# Shaping a minibinder for a phage head-tail joining protein

The target was a phage head-tail joining protein from the Terrabacteria group, possibly a single domain of it. Its binding site combined a stretch of strand surface with neighbouring loops, offering both hydrophobic side chains and arginines to an 88-residue helical minibinder.

Target sequence: MSFGRMNTLISIAREVVTKDAEGFATKTDQILVSAFAYREGRHGSQKWVNRAVFSEATDLFRFRVVPGLNVNTAHVILCGDDRFEITSVEDVKGRAMYLEVLAKKVTPDG

Starting binder sequence: SEELARLIEQMAEITRQVQELAKQPPSPEVRAELQRLMQQYAAVQNRAFEVYAKIYAETGDEKLLEAFKAKIDEFYDAWYEAWKRVNQ

A model of the two together, with the target as the first chain:
């Protein structure tokens, strides 16, 4: 399988909740690991573009996985200024340690 | 920078430890040590990525990008082959 160029720097993060001085909860991202990834928008590959209208994924990422780090839909991907909510994770089997992740770009309402 | 060079050397040392570990027969002890080495590598790699990102943003050095990526690939290739053997 050709993986294409994995030249995009991403970070896998988890959302953590902390309290401010007034006791209100705030949310921040804790970086778990960084990786070079292949990134493809929904116009770049036919194999995932045919999703039903319920698919909100905007990007596909493919990167080497750190065994022991269980990447799942509770995690987010940070890429440049963009933040993505993970919608699915697939383990690409074979001799390479790769995950394919579908993710939805989170755009602040504003 | 001096910090990136130090971090890359740490990454290379962990890779050498994986390569030496891979010479041992598969065992639960080898499996446990592989997991420990991966966690250690991930931590060093994360710090290296932070330093690397600053240098690349300032310089656009494509040779540095390719060299750093090659070091990472070397580790993961070695680690994955060893991991596959202990999970057969």
């Amino acid at each position: 399988m050709s993986f294409g160029r994995m030249n995009t720097l991403i970070s896998i993060a988890r959302e953590v909740v902390t309290k401010d001085a007034e006791g209100f909860a705030t949310k921040t991202d804790q970086i778990l690991v960084s990786a070079f990834a292949y990134r493809e928008g929904r116009h770049g590959s036919q194999k995932w573009v045919n999703r039903a209208v319920f698919s909100e994924a905007t990007d596909l990422f493919r990167f080497r996985v750190v065994p022991g780090l269980n990447v799942n839909t509770a995690h987010v991907i940070l890429c440049g200024d963009d933040r993505f909510e993970i919608t699915s994770v697939e383990d690409v089997k074979g001799r390479a340690m790769y995950l394919e992740v579908l993710a939805k770009k989170v755009t602040p309402d504003g | 920078s001096e910090e990136l060079a130090r971090l890359i050397e740490q990454m290379a040392e962990i890779t050498r430890q994986v390569q030496e570990l891979a010479k041992q027969p598969p065992s639960p002890e080898v499996r446990a040590e592989l997991q420990r080495l991966m966690q250690q590598y991930a931590a060093v790699q994360n710090r290296a990525f932070e330093v690397y990102a600053k240098i690349y943003a300032e310089t656009g050095d494509e040779k540095l990008l390719e060299a750093f990526k090659a070091k990472i690939d070397e580790f993961y290739d070695a680690w994955y082959e060893a991991w596959k053997r202990v999970n057969q």

At the outset, the binder's second and third helices surrounded target F36 on a strand, while the third also met target R5 and R64 in the loops. The structures and binding effects described here may be plausible, but all were computed and none was measured.

## 1. F to L at position 49

Replacing F with L at position 49, in helix 2, made a poorer predicted binder than the starting design. The phenylalanine had rested against target L9, S34, A35 and F36, whereas the variant could not be placed reliably. Leucine was probably too small to cover that stretch of strand as a flat ring did.

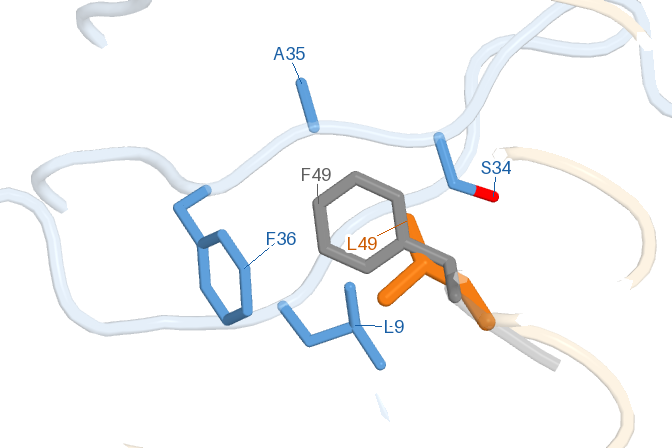
F to L at position 49, with the old side chain in gray, the new one in orange and target L9, S34, A35 and F36 in blue. The close-ups each come from a single predicted structure, whose polar contacts are dashed; the description keeps to bonds found in a majority of the models.

## 2. E to T at position 66

Predicted affinity held about level with E to T at position 66, in helix 3. The salt bridge to target R5 disappeared, and threonine found no lasting partner. Elsewhere, binder Y52 reached target L9 and binder Y80 left target A96. The ion pair seemed to contribute little, and the starting design remained the running best.

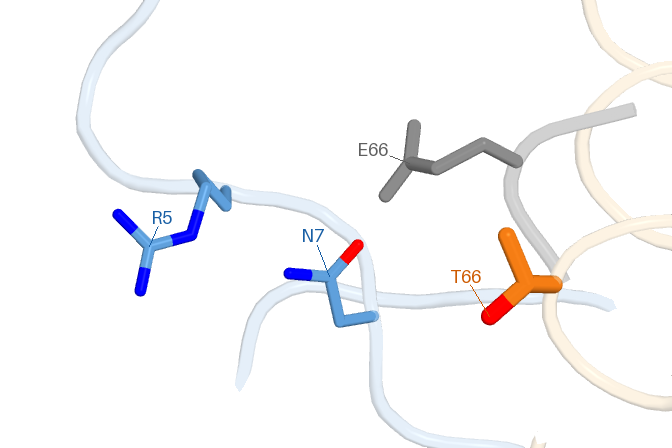
E to T at position 66, shown with target R5 and N7.

## 3. F to Y at position 49 and Y to H at position 80

Together, F to Y at position 49 and Y to H at position 80 gave a predicted loss. Binder F49 had covered the strand patch and binder Y80 had leaned on target A96 and M97, but the variant's placement was uncertain. Burying a hydroxyl or offering methionine a smaller, more polar ring could each have been costly; the two were not separated.

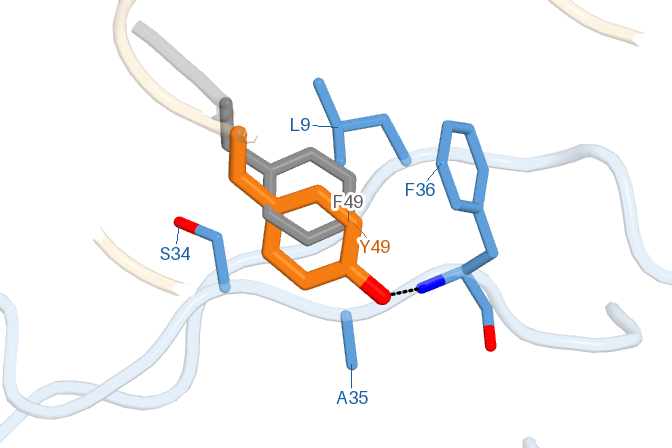
F to Y at position 49, with target L9, S34, A35 and F36.

## 4. K to Q at position 69

With K to Q at position 69, in helix 3, predicted affinity fell. Lysine had hydrogen-bonded to target N7 while lying against target F36, and no dependable arrangement emerged without it. Glutamine can also donate a hydrogen bond, so the missing ingredient may have been lysine's reach or its longer hydrocarbon stem.

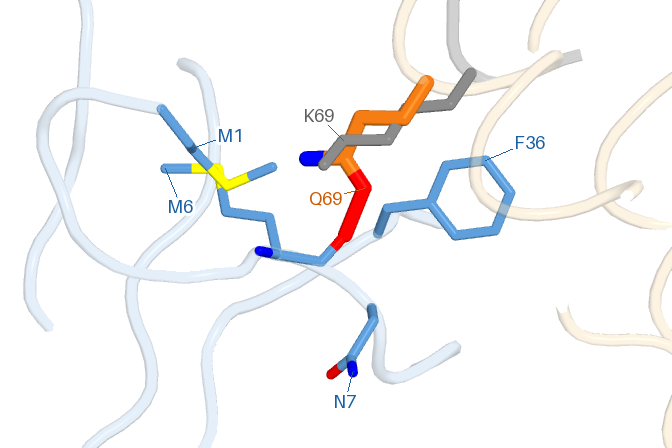
K to Q at position 69, with target M1, M6, N7 and F36.

## 5. D to E at position 77

The replacement of D with E at position 77, in helix 3, had a neutral predicted effect. Aspartate had formed a salt bridge with target R64, while the longer glutamate made no persistent contact, and binder Y80 traded target A96 for a hydrogen bond to the target V65 backbone. Keeping a negative charge nearby may have been enough. The replacement was not carried forward.

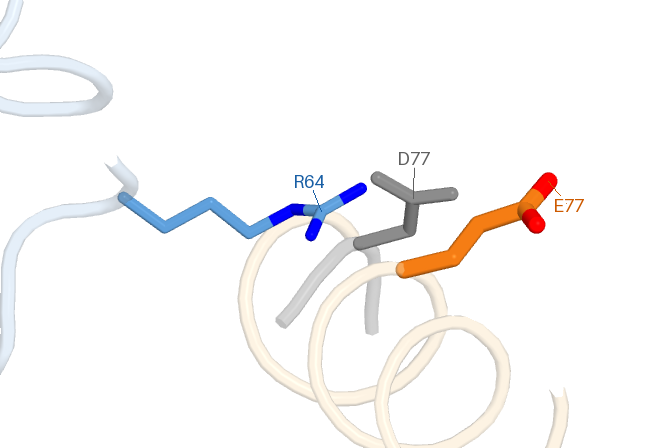
D to E at position 77, shown with target R64.

## 6. F to L at position 68

A predicted loss followed F to L at position 68, in helix 3. The ring had been part of the enclosure around target F36, and the variant had no well-defined position on the target. In this starting interface, at least, the smaller leucine was apparently an inadequate substitute.

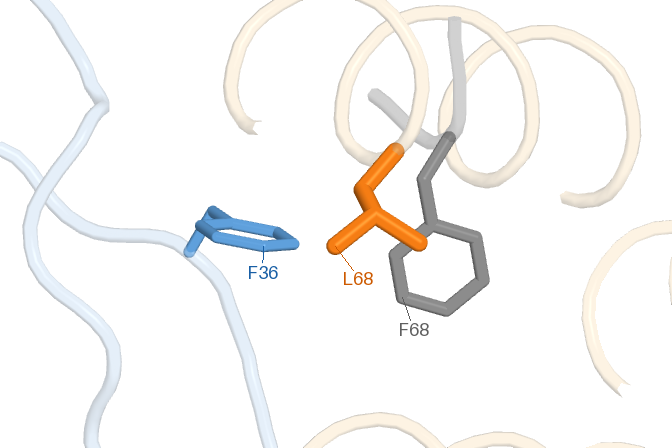
F to L at position 68, shown with target F36.

## 7. Y to F at position 52 and Y to L at position 76

Combining Y to F at position 52 with Y to L at position 76 produced a large predicted gain, and this variant became the running best. In helix 2, F52 kept the contact with target F36 without the hydroxyl. In helix 3, L76 still lay against target R64 and also reached target V66. Binder L65 picked up target N7, while contacts with target V33 and A96 lapsed. Both replacements removed a polar group, plausibly improving the hydrophobic fit, but neither could be credited alone.

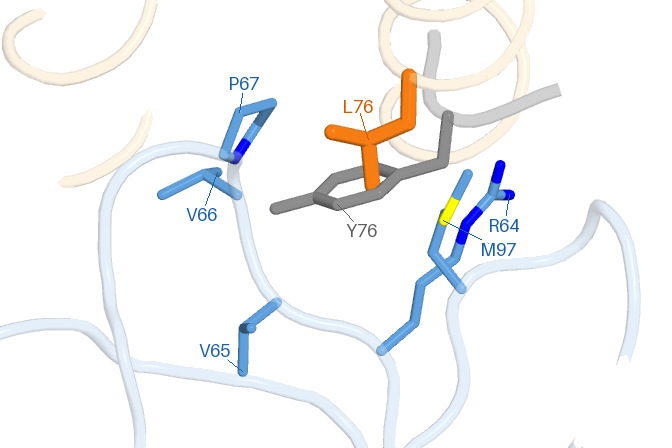
Y to L at position 76, with target R64, V65, V66, P67 and M97.

## 8. M to L at position 38 and L to Y at position 65

The variant carrying M to L at position 38 and L to Y at position 65 was a poorer predicted binder than the running best. In helix 2, methionine had spanned target V66 and P67, whereas leucine touched only P67. In helix 3, tyrosine kept leucine's contacts with target N7 and F36 and hydrogen-bonded to the backbone of target M6 and N7. However, binder K69 lost its bond to target N7, and binder L76 left target V66. The new bonds apparently did not repay these losses, though either replacement could have been responsible.

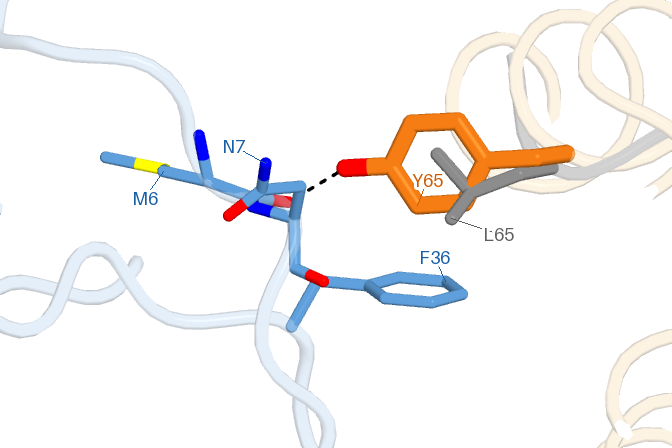
L to Y at position 65, with target M6, N7 and F36.

## 9. L to N at position 65

On its own, L to N at position 65 made predicted affinity fall sharply. Leucine had sat against target N7 and F36; with asparagine, no trustworthy complex was obtained. A short, polar amide was probably a poor neighbour for the target's phenyl ring.

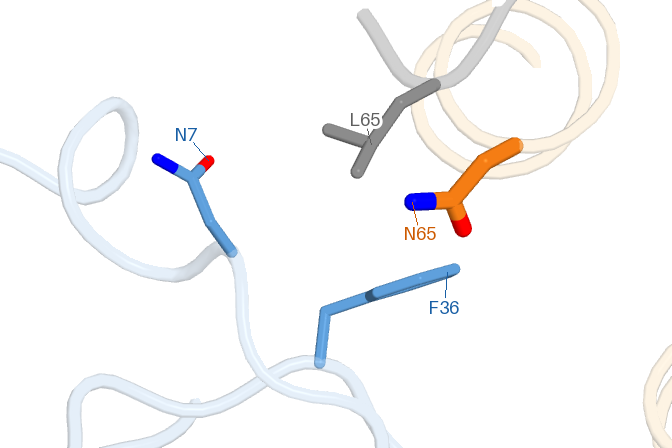
L to N at position 65, with target N7 and F36.

## 10. Q to N at position 45

Predicted affinity rose with Q to N at position 45, in helix 2, and the replacement joined the running best. Glutamine had only grazed target S34, and asparagine made no consistent contact. Binder Y80 gained a hydrogen bond to the target V65 backbone, while binder L65 and L76 slipped from target N7 and V66, respectively. These contacts did not clearly explain the gain.

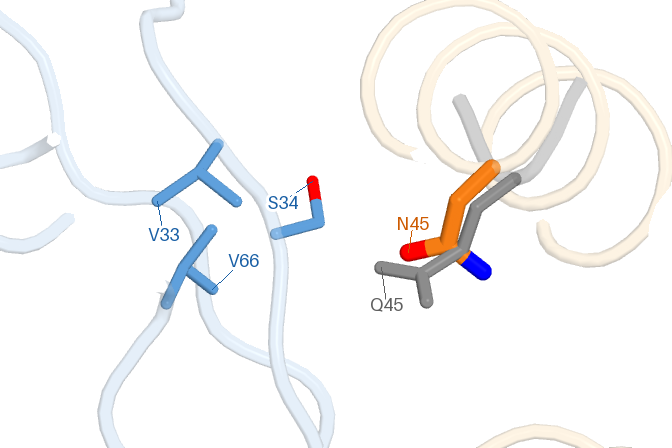
Q to N at position 45, with target V33, S34 and V66.

## 11. D to N at position 73

Changing D to N at position 73, in helix 3, left predicted affinity about the same, so aspartate stayed. The salt bridge with target R64 became a hydrogen bond. A neutral partner seemed sufficient here, perhaps because binder D77 still supplied a countercharge.

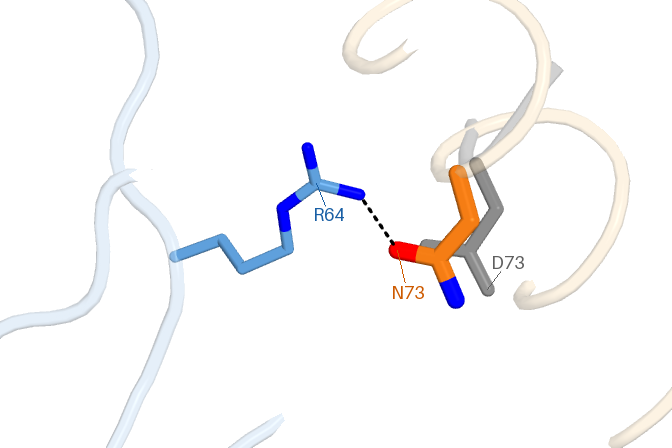
D to N at position 73, shown with target R64.

## 12. F to W at position 49

The predicted effect of F to W at position 49 was strongly negative. Phenylalanine's seat on target L9, S34, A35 and F36 gave way to an uncertain binding mode. The indole was probably too bulky, and since leucine had also fared poorly, the patch appeared to select for phenylalanine's size and shape.

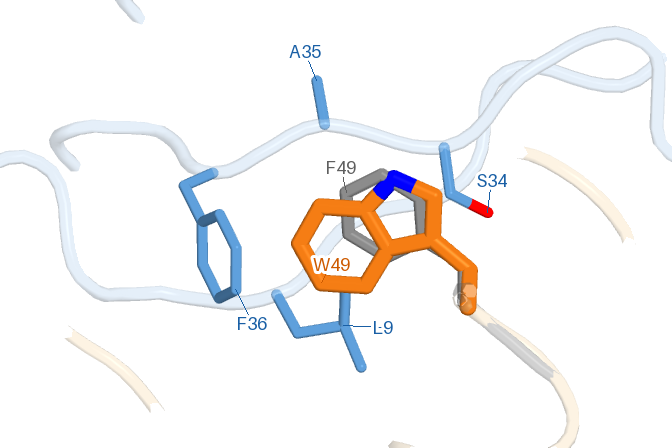
F to W at position 49, with the variant laid onto the earlier design's pose beside target L9, S34, A35 and F36.

## 13. N to V at position 46 and L to D at position 76

Pairing N to V at position 46 with L to D at position 76 gave a much poorer predicted binder. Binder N46, in helix 2, had hydrogen-bonded to the target L32 backbone, and binder L76 had rested on target R64; the variant could not be positioned with confidence. Valine's side chain cannot make that bond, and aspartate put a charge where hydrocarbon had been. Either might have done the damage, and the nearby arginine did not rescue the combination.

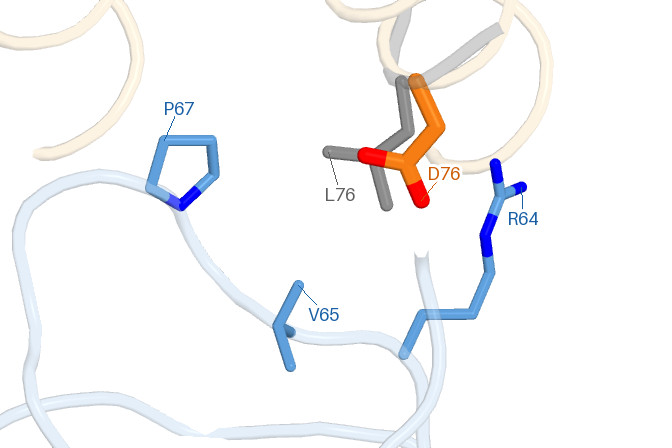
L to D at position 76, with the variant laid onto the earlier design's pose beside target R64, V65 and P67.

## 14. D to S at position 77

A large predicted loss came with D to S at position 77. Serine could not reproduce the salt bridge to target R64, and the geometry of the complex became unreliable. Glutamate had been tolerated in the starting design even without a steady bridge, which suggested that negative charge here mattered more than an exact pairing.

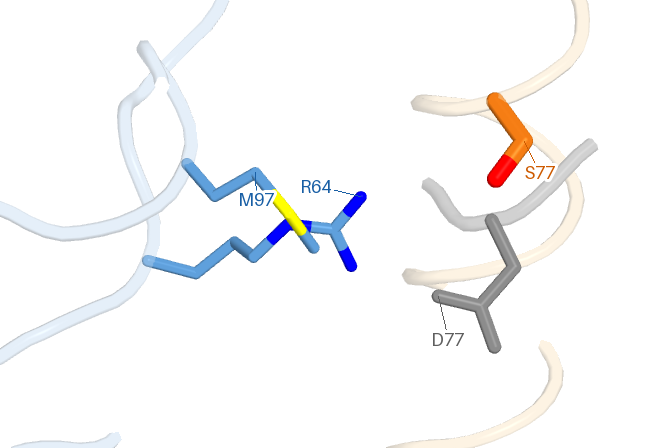
D to S at position 77, with target R64 and M97.

## 15. A to F at position 53 and W to Y at position 79

When A to F at position 53 accompanied W to Y at position 79, predicted affinity fell steeply. In helix 2, phenylalanine pressed against target L9, which alanine had scarcely reached, and in helix 3, tyrosine kept tryptophan's contact with target P67. Binder N46 and W83 gained contacts, but binder M38 left target P67 and binder Y80 lost target V65 and M97. Added bulk at one site or a smaller ring at the other may have shifted the helices unfavorably.

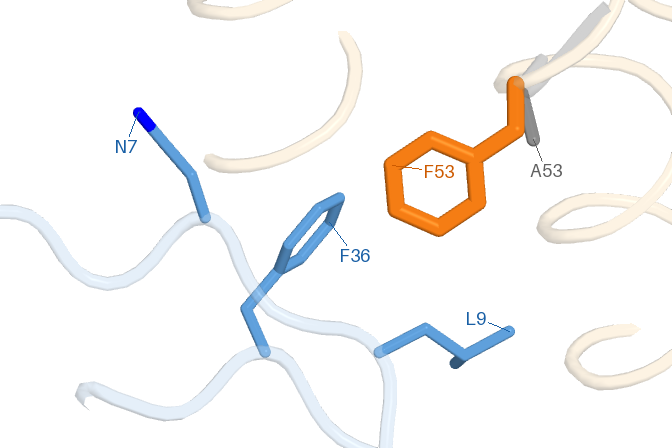
A to F at position 53, with the old binder laid onto the new pose beside target N7, L9 and F36.

## 16. L to Y at position 34

Replacing L with Y at position 34, in helix 2, made a far better predicted binder and a new running best. Leucine had made no sustained contact, whereas tyrosine lay against target P67 and hydrogen-bonded to its backbone. Binder M38 moved from target P67 to G68 and L69, and binder Y41 met target V66, although binder I72 and D73 lost their contacts with target F36 and R64. Aromatic rings pair well with proline, and the fuller hold on this loop probably accounted for the gain.

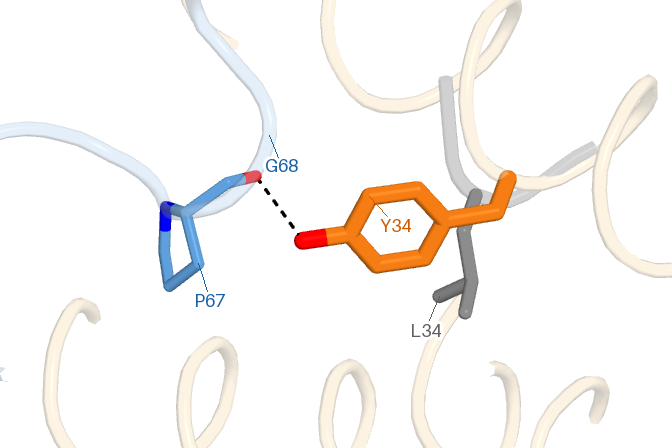
L to Y at position 34, with the old binder laid onto the new pose beside target P67 and G68.

## 17. E to T at position 66 and F to L at position 68

Taken together, E to T at position 66 and F to L at position 68 made little predicted difference and were not kept. The bridge to target R5 vanished again, but leucine stayed against target F36. Binder D73 regained target R64, while binder Y80 left target P67. The same leucine had been harmful in the starting design, so the improved interface, or possibly the accompanying threonine, may have made it tolerable.

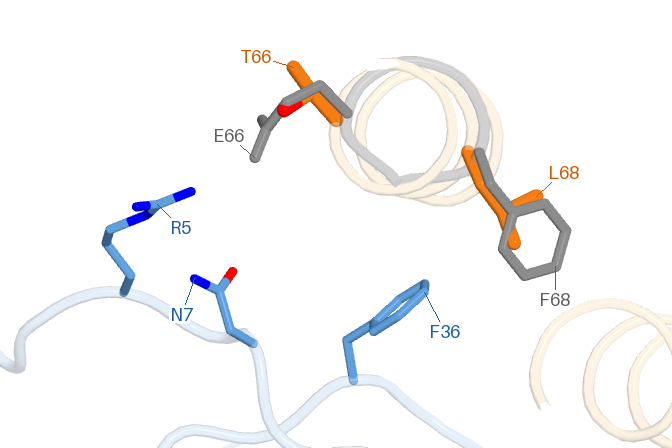
F to L at position 68 and E to T at position 66, with target R5, N7 and F36.

## 18. E to D at position 66

Predicted affinity was essentially unchanged by E to D at position 66, and the running best stood. The shorter acid no longer bridged to target R5, but binder K69 also ceased to sit near that like charge. These effects may have cancelled, although the threonine variants suggested that the bridge was simply dispensable.

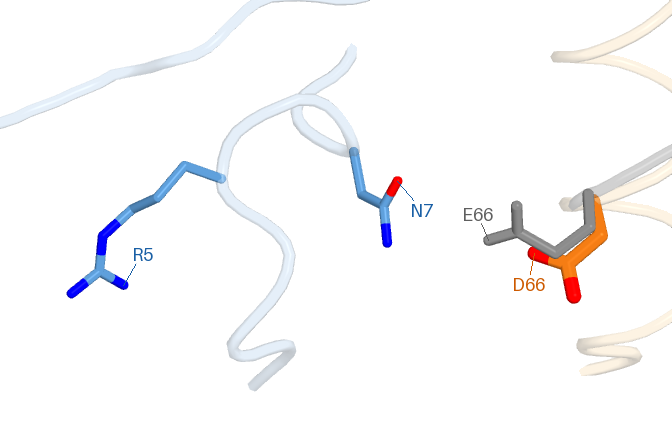
E to D at position 66, shown with target R5 and N7.

## The final design and what the target wanted

The best design overall was variant 16, a far better predicted binder than the start. It carried L to Y at position 34, Q to N at position 45, Y to F at position 52 and Y to L at position 76.

Final binder sequence: SEELARLIEQMAEITRQVQELAKQPPSPEVRAEYQRLMQQYAAVNNRAFEVFAKIYAETGDEKLLEAFKAKIDEFLDAWYEAWKRVNQ

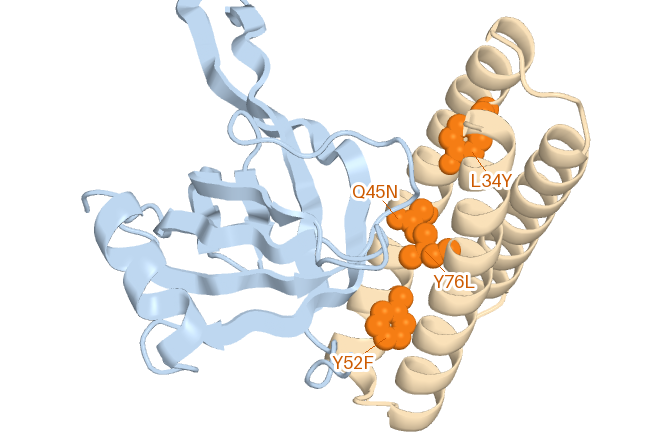
The whole final complex, with the target in pale blue, the binder in pale orange and side chains that differ from the start as orange spheres.

On the strands, the predictions favored a hydrophobic enclosure for target F36, built from binder F49, F52, L65 and F68 and the stem of K69, with F49 and F52 also covering target L9. Alongside it, the short amides of binder N45 and N46 hydrogen-bonded to the target backbone in the final complex.

On the loops, they favored aromatic rings around target P67, with binder Y34 joining W79, Y80 and W83 and binder M38 covering the adjacent residues. Target R64 was best met by nonpolar binder L76 and an acid at position 77. Charge at binder positions 66 and 73 appeared optional.

The predictions argued against resizing binder F49, shortening K69 to glutamine, putting a small polar residue at position 65 or removing the charge at position 77. An acid at position 76 and bulk at position 53 also looked unfavorable, though each was tested only alongside another replacement.